User: The target is a plasmid stabilization protein, or possibly one domain of it, and the binder is a nanobody.

Target sequence: MTLPVEFSGAAEIDLEAIADYIGQGNPKRALSFTRELVARCKRIAIQPRAFPLRDEFGSGIGAAVHSSYLILYAERNDRLVIERIAQGARDLDGLNR

Starting design: QVQLVESGGGSVQAGGSLRLSCAASGSISRILIMGWYRQAPGKQRELVAAIVSKGYADYADFVKGRFTISRDNAKNTVYLQMNSLKPEDTAVYYCKADVVGGRSEDLLSDYWGQGTQVTVSS

A model of the two together, with the target as the first chain:
């Protein structure tokens, strides 16, 4: 059964920053790319294996890659929460993750 | 729910100017991208200009140099300054906003205004 998906407040901020960054060079691409990221987030919730735990990012945290971005997520209260969307590991501000 | 309200349309002579405004209201988390589209009778709706939150803008080839899009994030409002208007610019102009974290089950939702008529006479 597909879990409902939502963004954390931090992930919403991350998505806005990504759209702004891409939009600096190509505003039309910013829209299409953010739609790709959203589609990837929805696919995580469909697959039973969407939750391979990646303890290096935190207890109960899964990770998926889209292009150069890492999507961190966790299952919470029968929902899939997208916790962060980062470009590369150093953008996570959790280098000790 | 997000509502978009356009204003500033009307009738002008060729060579004239108009300034369109579009204010977003309601349960708004974040608006990633705002834009203006237009639809002339018998034609498909087409992009006029789009702007990301940080202010970077893109324009359709037919309007570059004549129109300027801008955005006031504090007011959730987008503007289109339209100069050197031509009869070919006659259309209904629609505001669009791409909003993240709305009430829909879609993580990113697009909202449209009702449209405002721009008429440019020769």
């Amino acid at each position: 059964m597909t879990l409902p998906v939502e963004f954390s407040g931090a992930a919403e901020i991350d998505l806005e920053a990504i759209a702004d960054y891409i939009g600096q060079g190509n505003p039309k691409r910013a829209l299409s790319f953010t739609r790709e990221l959203v589609a990837r987030c929805k696919r995580i919730a469909i697959q039973p294996r969407a939750f391979p735990l990646r303890d290096e990012f935190g207890s109960g945290i899964g990770a998926a890659v889209h292009s150069s971005y890492l999507i961190l997520y966790a299952e919470r209260n029968d929902r899939l929460v997208i916790e962060r969307i980062a470009q590369g590991a150093r953008d996570l501000d959790g280098l000790n993750r | 729910q997000v509502q978009l309200v356009e204003s500033g349309g009307g009738s002008v002579q060729a060579g004239g100017s108009l300034r369109l405004s579009c204010a977003a209201s309601g349960s708004i988390s974040r608006i990633l991208i705002m834009g203006w589209y237009r639809q002339a009778p018998g034609k498909q709706r087409e992009l006029v200009a789009a702007i990301v939150s940080k202010g970077y803008a893109d324009y359709a080839d037919f309007v570059k140099g004549r129109f300027t899009i801008s955005r006031d994030n504090a007011k959730n409002t987008v503007y289109l300054q339209m100069n050197s208007l031509k009869p070919e610019d006659t259309a209904v102009y629609y505001c669009k906003a791409d909003v993240v974290g709305g009430r829909s089950e879609d993580l990113l939702s697009d909202y449209w205004g009702q449209g405002t008529q721009v008429t440019v006479s020769s």

Where is the binding site?

Advisor: The nanobody's three CDR loops lie across a helical face of the target and an adjoining strand. Numbering is sequential along each chain, with no antibody scheme. Every structure and outcome here is a computational prediction rather than a measurement.

User: True or false: in the first trial, p.Val52Ala in CDR2 would outperform the starting design.

Advisor: False, it is predicted to do far worse. Val52 rests against target Asp20 and Gly23, whereas the alanine variant finds no reliable binding position. The two lost methyl groups may help seat the loop.

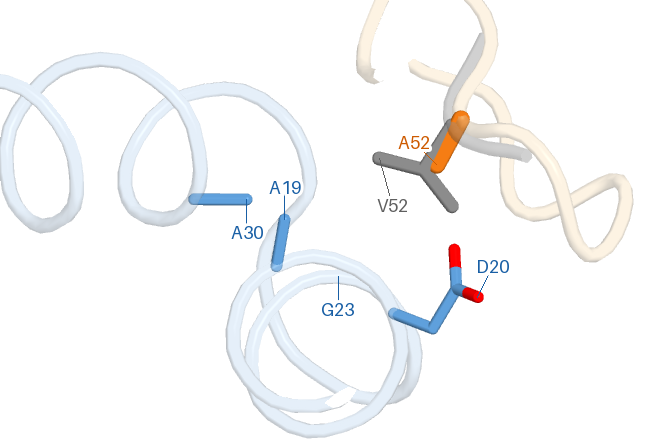
p.Val52Ala on the earlier pose near target Asp20 and Gly23, with the old side chain gray, the new one orange and target residues blue. Here and below, any dashes link polar atoms that lie close in one sampled model; a bond that most other predictions lack is treated as absent in the text.

User: Is it correct that p.Lys54Ala in CDR2 with p.Asp106Arg in CDR3 beats the starting design?

Advisor: Correct, predicted binding improves, and both edits carry forward. Lys54 lies against target Asp20 and shares a backbone hydrogen bond with it; alanine only grazes it. Position 106 trades a salt bridge with target Lys42 for contact with target Phe7, including a hydrogen bond between backbones. The binder shifts, and its Arg30 gains a salt bridge with target Glu12. Neither edit can take sole credit.

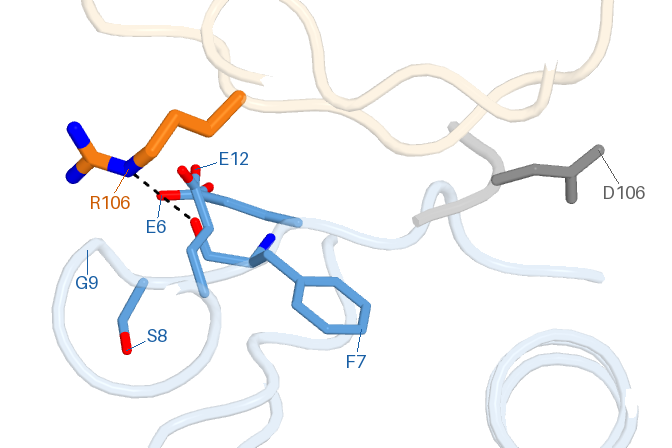
p.Asp106Arg near target Phe7 and Glu12, with the old binder laid onto the new pose.

User: Do p.Tyr56Leu and p.Asp58Leu together push affinity up or down?

Advisor: Sharply down, the predictions say. In CDR2, Tyr56 covers target Gly23, Pro27 and Ala30, and Asp58 meets target Lys28. With two leucines, no dependable pose emerges. Losing either the broad ring or the negative charge could be responsible.

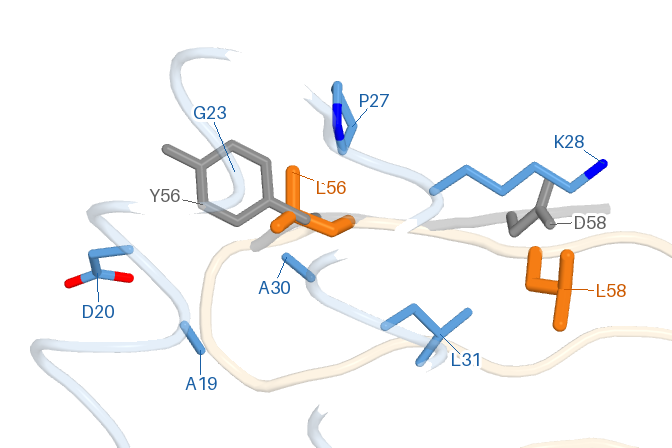
p.Tyr56Leu and p.Asp58Leu beside target Gly23, Pro27, Lys28 and Ala30.

User: True or false: p.Ser29Phe in CDR1 with p.Glu105Ser in CDR3 would outperform the best design so far.

Advisor: False, the pair is expected to fall far behind. Ser29 hydrogen-bonds to target Glu12, while phenylalanine, lacking a hydroxyl, makes no lasting contact. Glu105 forms a salt bridge with target Arg79, which serine only brushes. Binder Asp110 also loses its salt bridge with target Lys42. The two edits' effects cannot be separated.

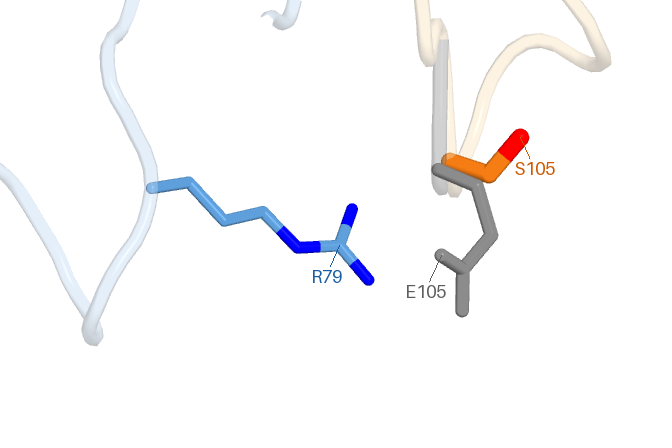
p.Glu105Ser beside target Arg79.

User: Is it correct that p.Val52Asn with p.Leu108Phe improves binding?

Advisor: Incorrect, predicted binding is much poorer. Val52 now sits against target Leu31 and Thr34, but polar asparagine hydrogen-bonds to the backbone of target Asp20. In CDR3, Leu108 pairs backbones with target Val5 and touches target Phe7, Val38 and Lys42; phenylalanine ends up at target Leu31, Thr34 and Arg35. The binder docks differently, and either edit might be the cause.

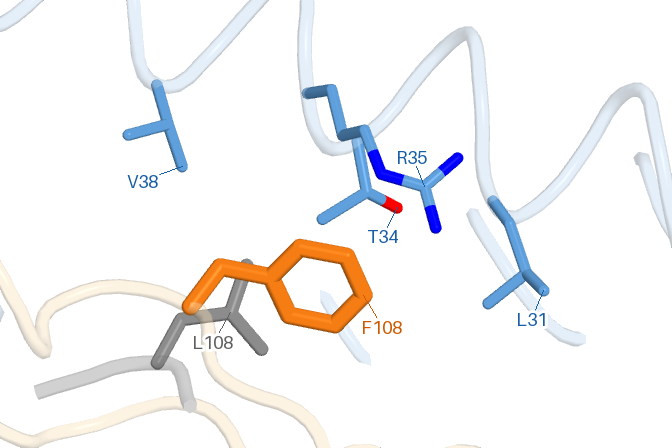
p.Leu108Phe near target Leu31, Thr34 and Arg35, with the old binder laid onto the new pose.

User: Which way does p.Glu105Pro move affinity?

Advisor: Up, by prediction, so it joins the best design so far. Glutamate's salt bridge with target Arg79 gives way to proline lying against target Glu6 and Arg79, while binder Arg106 and Leu107 lose some packing. Proline restricts the backbone, which may hold CDR3 in a shape that suits the target's strand.

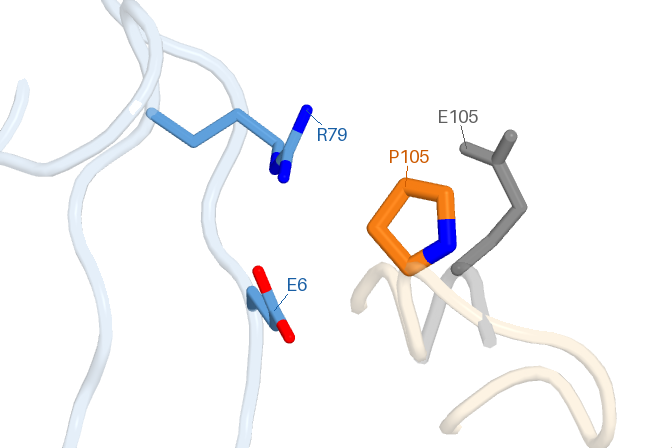
p.Glu105Pro beside target Glu6 and Arg79.

User: True or false: p.Tyr56Arg would outperform the best design so far.

Advisor: False, it is modelled as much weaker. Tyr56 hydrogen-bonds to target Asp20 and spreads over target Gly23, Pro27 and Ala30. Arginine touches only target Gln24, in a different binding arrangement. A flat ring probably suits these small residues better than a flexible, charged chain.

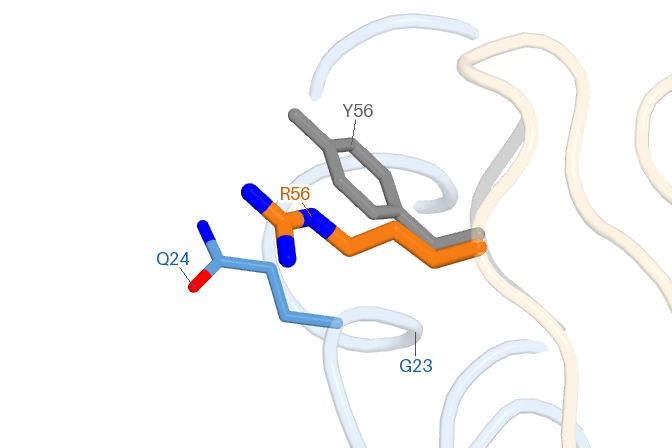
p.Tyr56Arg near target Gly23 and Gln24, with the old binder laid onto the new pose.

User: Is it correct that p.Leu32Phe with p.Arg106Asp beats the best design so far?

Advisor: Incorrect, a large drop is predicted. In CDR1, Leu32 contacts target Leu15, whereas phenylalanine meets target Thr34 as the binder shifts. Arg106 has its backbone bond to target Phe7 and now a salt bridge with target Glu12; aspartate holds neither. Charge repulsion is plausible, but this trial cannot isolate it.

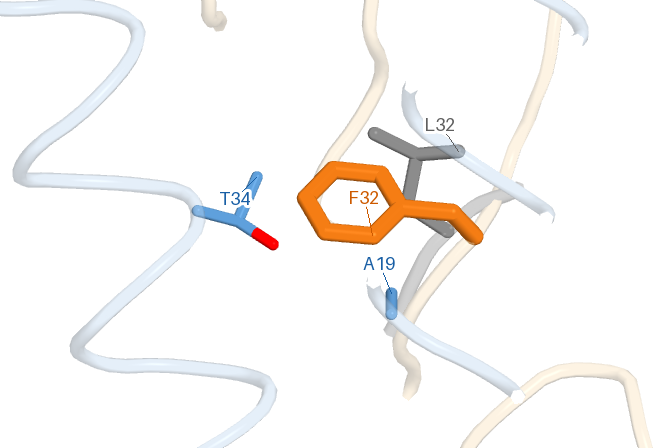
p.Leu32Phe near target Ala19 and Thr34, with the old binder laid onto the new pose.

User: What is your view of p.Leu108Trp, up or down?

Advisor: Well down in predicted affinity. Tryptophan keeps leucine's backbone bond to target Val5 and its packing with target Val5 and Phe7, and also reaches target Val38 and Lys42. However, binder Asp98 loses its salt bridge with that lysine. The large ring may crowd the spot, though the contacts do not fully explain such a drop.

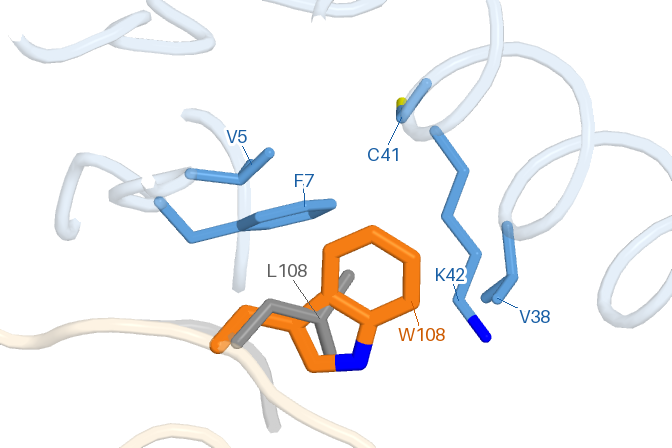
p.Leu108Trp among target Val5, Phe7, Val38 and Lys42.

User: True or false: p.Arg106Asn would outperform the best design so far.

Advisor: False, it is expected to underperform by a wide margin. Arginine's bonds to target Phe7 and Glu12 vanish, and asparagine finds no stable partner. The binder shifts, and its Arg30 also loses the salt bridge with target Glu12. A short, neutral side chain seems unable to anchor this loop.

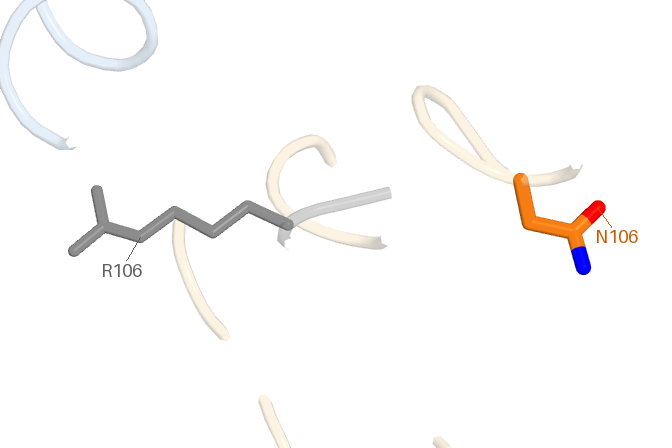
p.Arg106Asn, with the old binder laid onto the new pose and no target residue near enough to draw.

User: Is it correct that p.Ile33Leu in CDR1 with p.Asp98Glu in CDR3 improves binding?

Advisor: Incorrect, predicted binding is on par, and neither edit is kept. Leucine retains isoleucine's contacts with target Thr34 and Arg35 and adds target Val38. Glutamate preserves the salt bridge with target Lys42. Both conserve the chemistry, though binder Lys96 now sits near that like-charged lysine and binder Tyr56 loses its hydrogen bond.

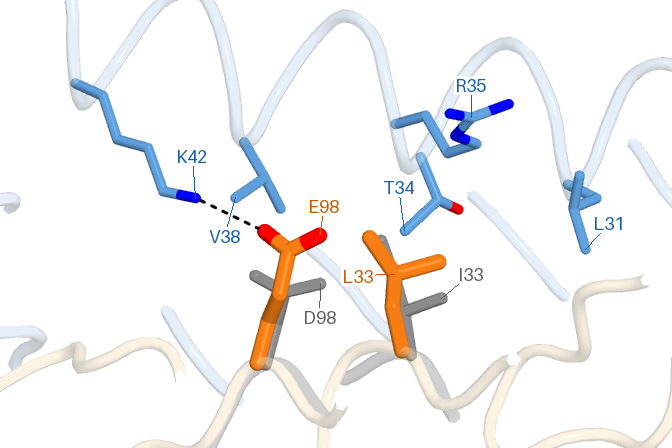
p.Ile33Leu and p.Asp98Glu beside target Thr34, Arg35, Val38 and Lys42.

User: Does p.Leu107Ile push affinity up or down?

Advisor: Neither, the predictions suggest, so leucine stays. Both side chains lie against target Glu6, and isoleucine also touches target Pro4. This CDR3 position appears to accept either hydrophobic shape.

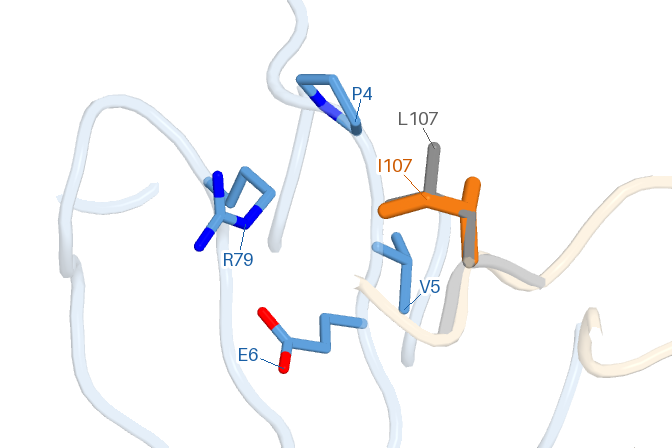
p.Leu107Ile beside target Pro4 and Glu6.

User: True or false: p.Arg106Met would outperform the best design so far.

Advisor: False, computed binding is far weaker. Methionine keeps neither the backbone bond to target Phe7 nor the salt bridge with target Glu12, and binder Pro105 loses touch with target Arg79. Methionine is long but neutral, so together with asparagine and aspartate it suggests that arginine's charged tip matters.

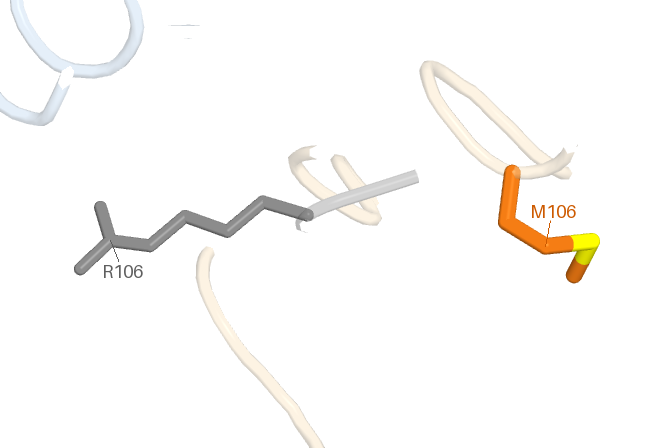
p.Arg106Met, with the old binder laid onto the new pose and no target residue near enough to draw.

User: Is it correct that p.Leu32Arg with p.Asp58Asn beats the best design so far?

Advisor: Incorrect, it is predicted to fare much worse. Leu32 touches target Leu15, and Asp58 touches target Lys28 and Leu31, but the variant has no convincing pose. Placing a charge against leucine could be costly, as could removing an acid beside lysine.

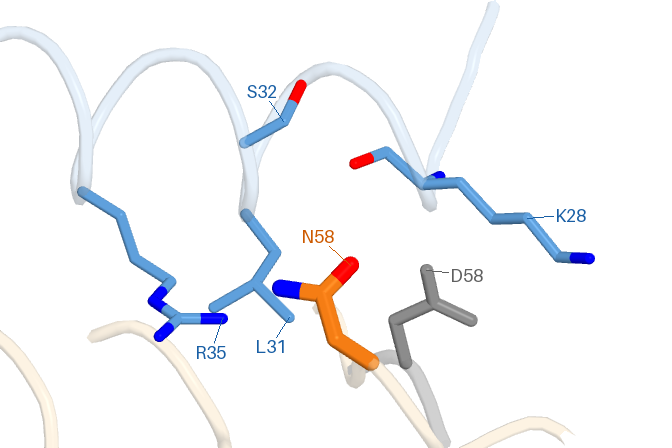
p.Asp58Asn on the earlier pose near target Lys28, Leu31 and Arg35.

User: How about p.Leu107Lys, up or down?

Advisor: Steeply down, according to the predictions. Leucine rests against target Glu6, whereas lysine only skims target Pro4, Val5 and Glu6, forming no salt bridge despite the nearby acid. Given isoleucine's result, hydrophobic packing seems more useful here than opposite charge.

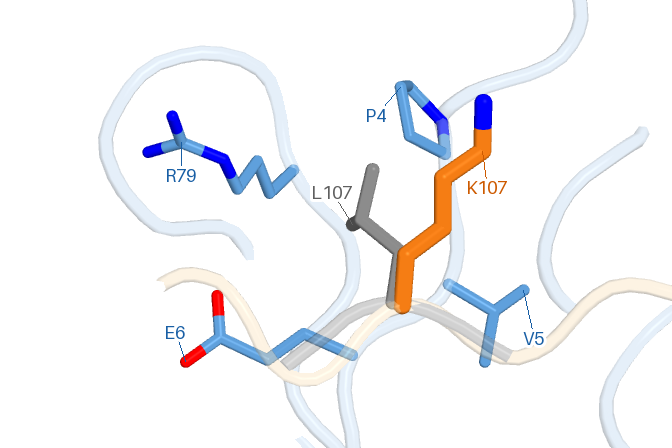
p.Leu107Lys beside target Pro4, Val5 and Glu6.

User: True or false: p.Leu32Phe alone would outperform the best design so far.

Advisor: True, predicted binding improves, and the edit carries forward. Leucine reaches only target Leu15, while the ring also contacts target Phe7, Glu12, Glu16 and Val38, apparently filling a partly hydrophobic hollow. Binder Ser53 gains a hydrogen bond to target Glu16, while binder Tyr56 loses its own to target Asp20. This points to p.Arg106Asp as the problem in the earlier pairing.

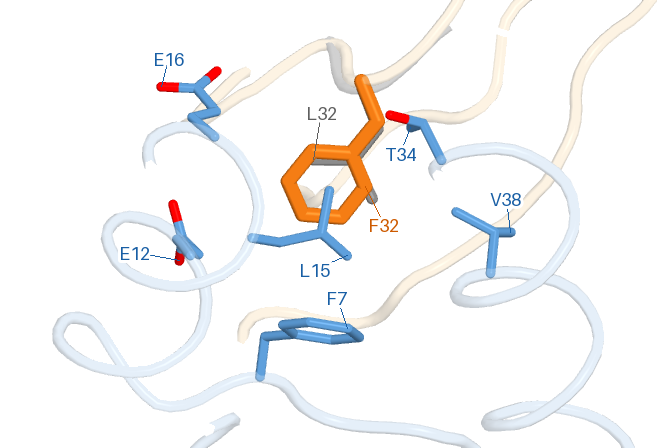
p.Leu32Phe among target Phe7, Glu12, Leu15, Glu16 and Val38.

User: Is it correct that p.Phe32Leu with p.Arg106Asp improves on the best design so far?

Advisor: Incorrect, predicted binding falls heavily. Of the ring's contacts, leucine keeps only target Leu15 and Glu16. Aspartate again loses the bonds to target Phe7 and Glu12, and the binder shifts. Each edit undoes something earlier trials favor, so both probably contribute.

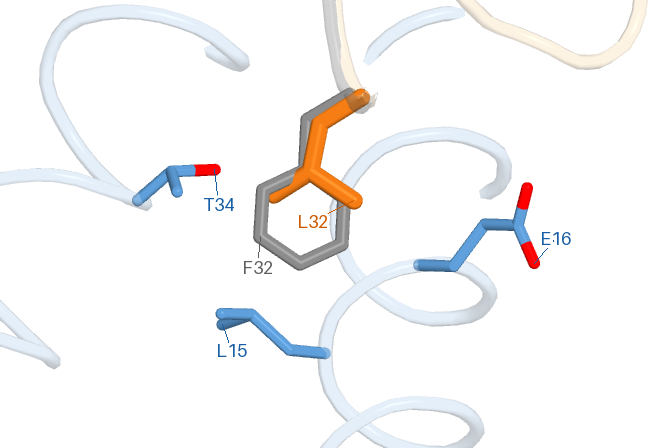
p.Phe32Leu near target Leu15, Glu16 and Thr34, with the old binder laid onto the new pose.

User: Does p.Ile33Val push affinity up or down?

Advisor: Neither way in the predictions, so isoleucine stays. Valine touches the same target residues, Thr34 and Arg35, and binder Asp98 gains contact with target Val38. Isoleucine's extra carbon appears dispensable.

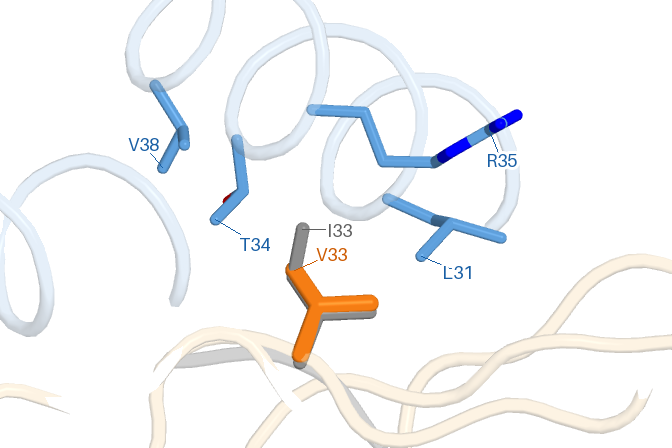
p.Ile33Val beside target Thr34 and Arg35.

User: Which design is best overall?

Advisor: The one carrying p.Leu32Phe, p.Lys54Ala, p.Glu105Pro and p.Asp106Arg. It is predicted to bind far better than the starting design, with a confidently modelled interface.

Final design: QVQLVESGGGSVQAGGSLRLSCAASGSISRIFIMGWYRQAPGKQRELVAAIVSAGYADYADFVKGRFTISRDNAKNTVYLQMNSLKPEDTAVYYCKADVVGGRSPRLLSDYWGQGTQVTVSS

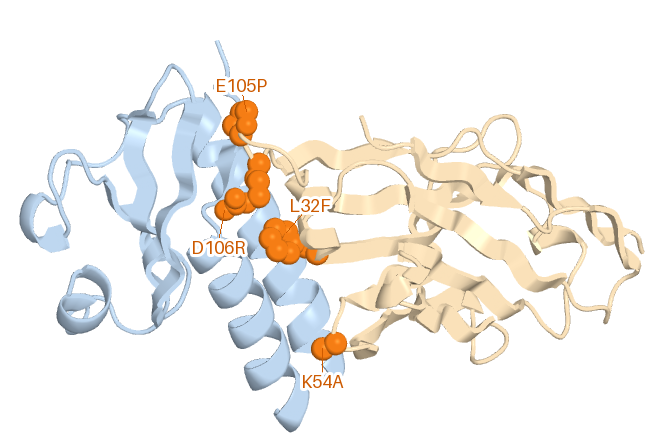
The whole final complex, with the target pale blue, the binder pale orange and side chains that differ from the start as orange spheres.

User: What does this target want from a binder?

Advisor: The predictions favor a CDR3 lying along the target's strand, with backbone bonds from binder positions 106 and 108 to target Phe7 and Val5. That stretch does best with proline at 105, arginine at 106 facing target Glu12, leucine or isoleucine at 107, and leucine at 108.

On the helices, they favor binder Phe32 against target Phe7, Leu15 and Val38, an aliphatic side chain at 33, Val52 against target Leu31 and Thr34, and Tyr56 over target Gly23, Pro27 and Ala30. Binder Ser29, Arg30 and Ser53 supply polar partners for target Glu12 and Glu16, and binder Asp98 and Asp110 pair with target Lys42, though none of these is tested alone.

They argue against alanine at binder position 52, arginine at 56, lysine at 107, tryptophan at 108, and aspartate, asparagine or methionine at 106. Replacing binder Ser29 or Asp58, or putting arginine at 32, also looks risky, although that evidence comes only from paired edits.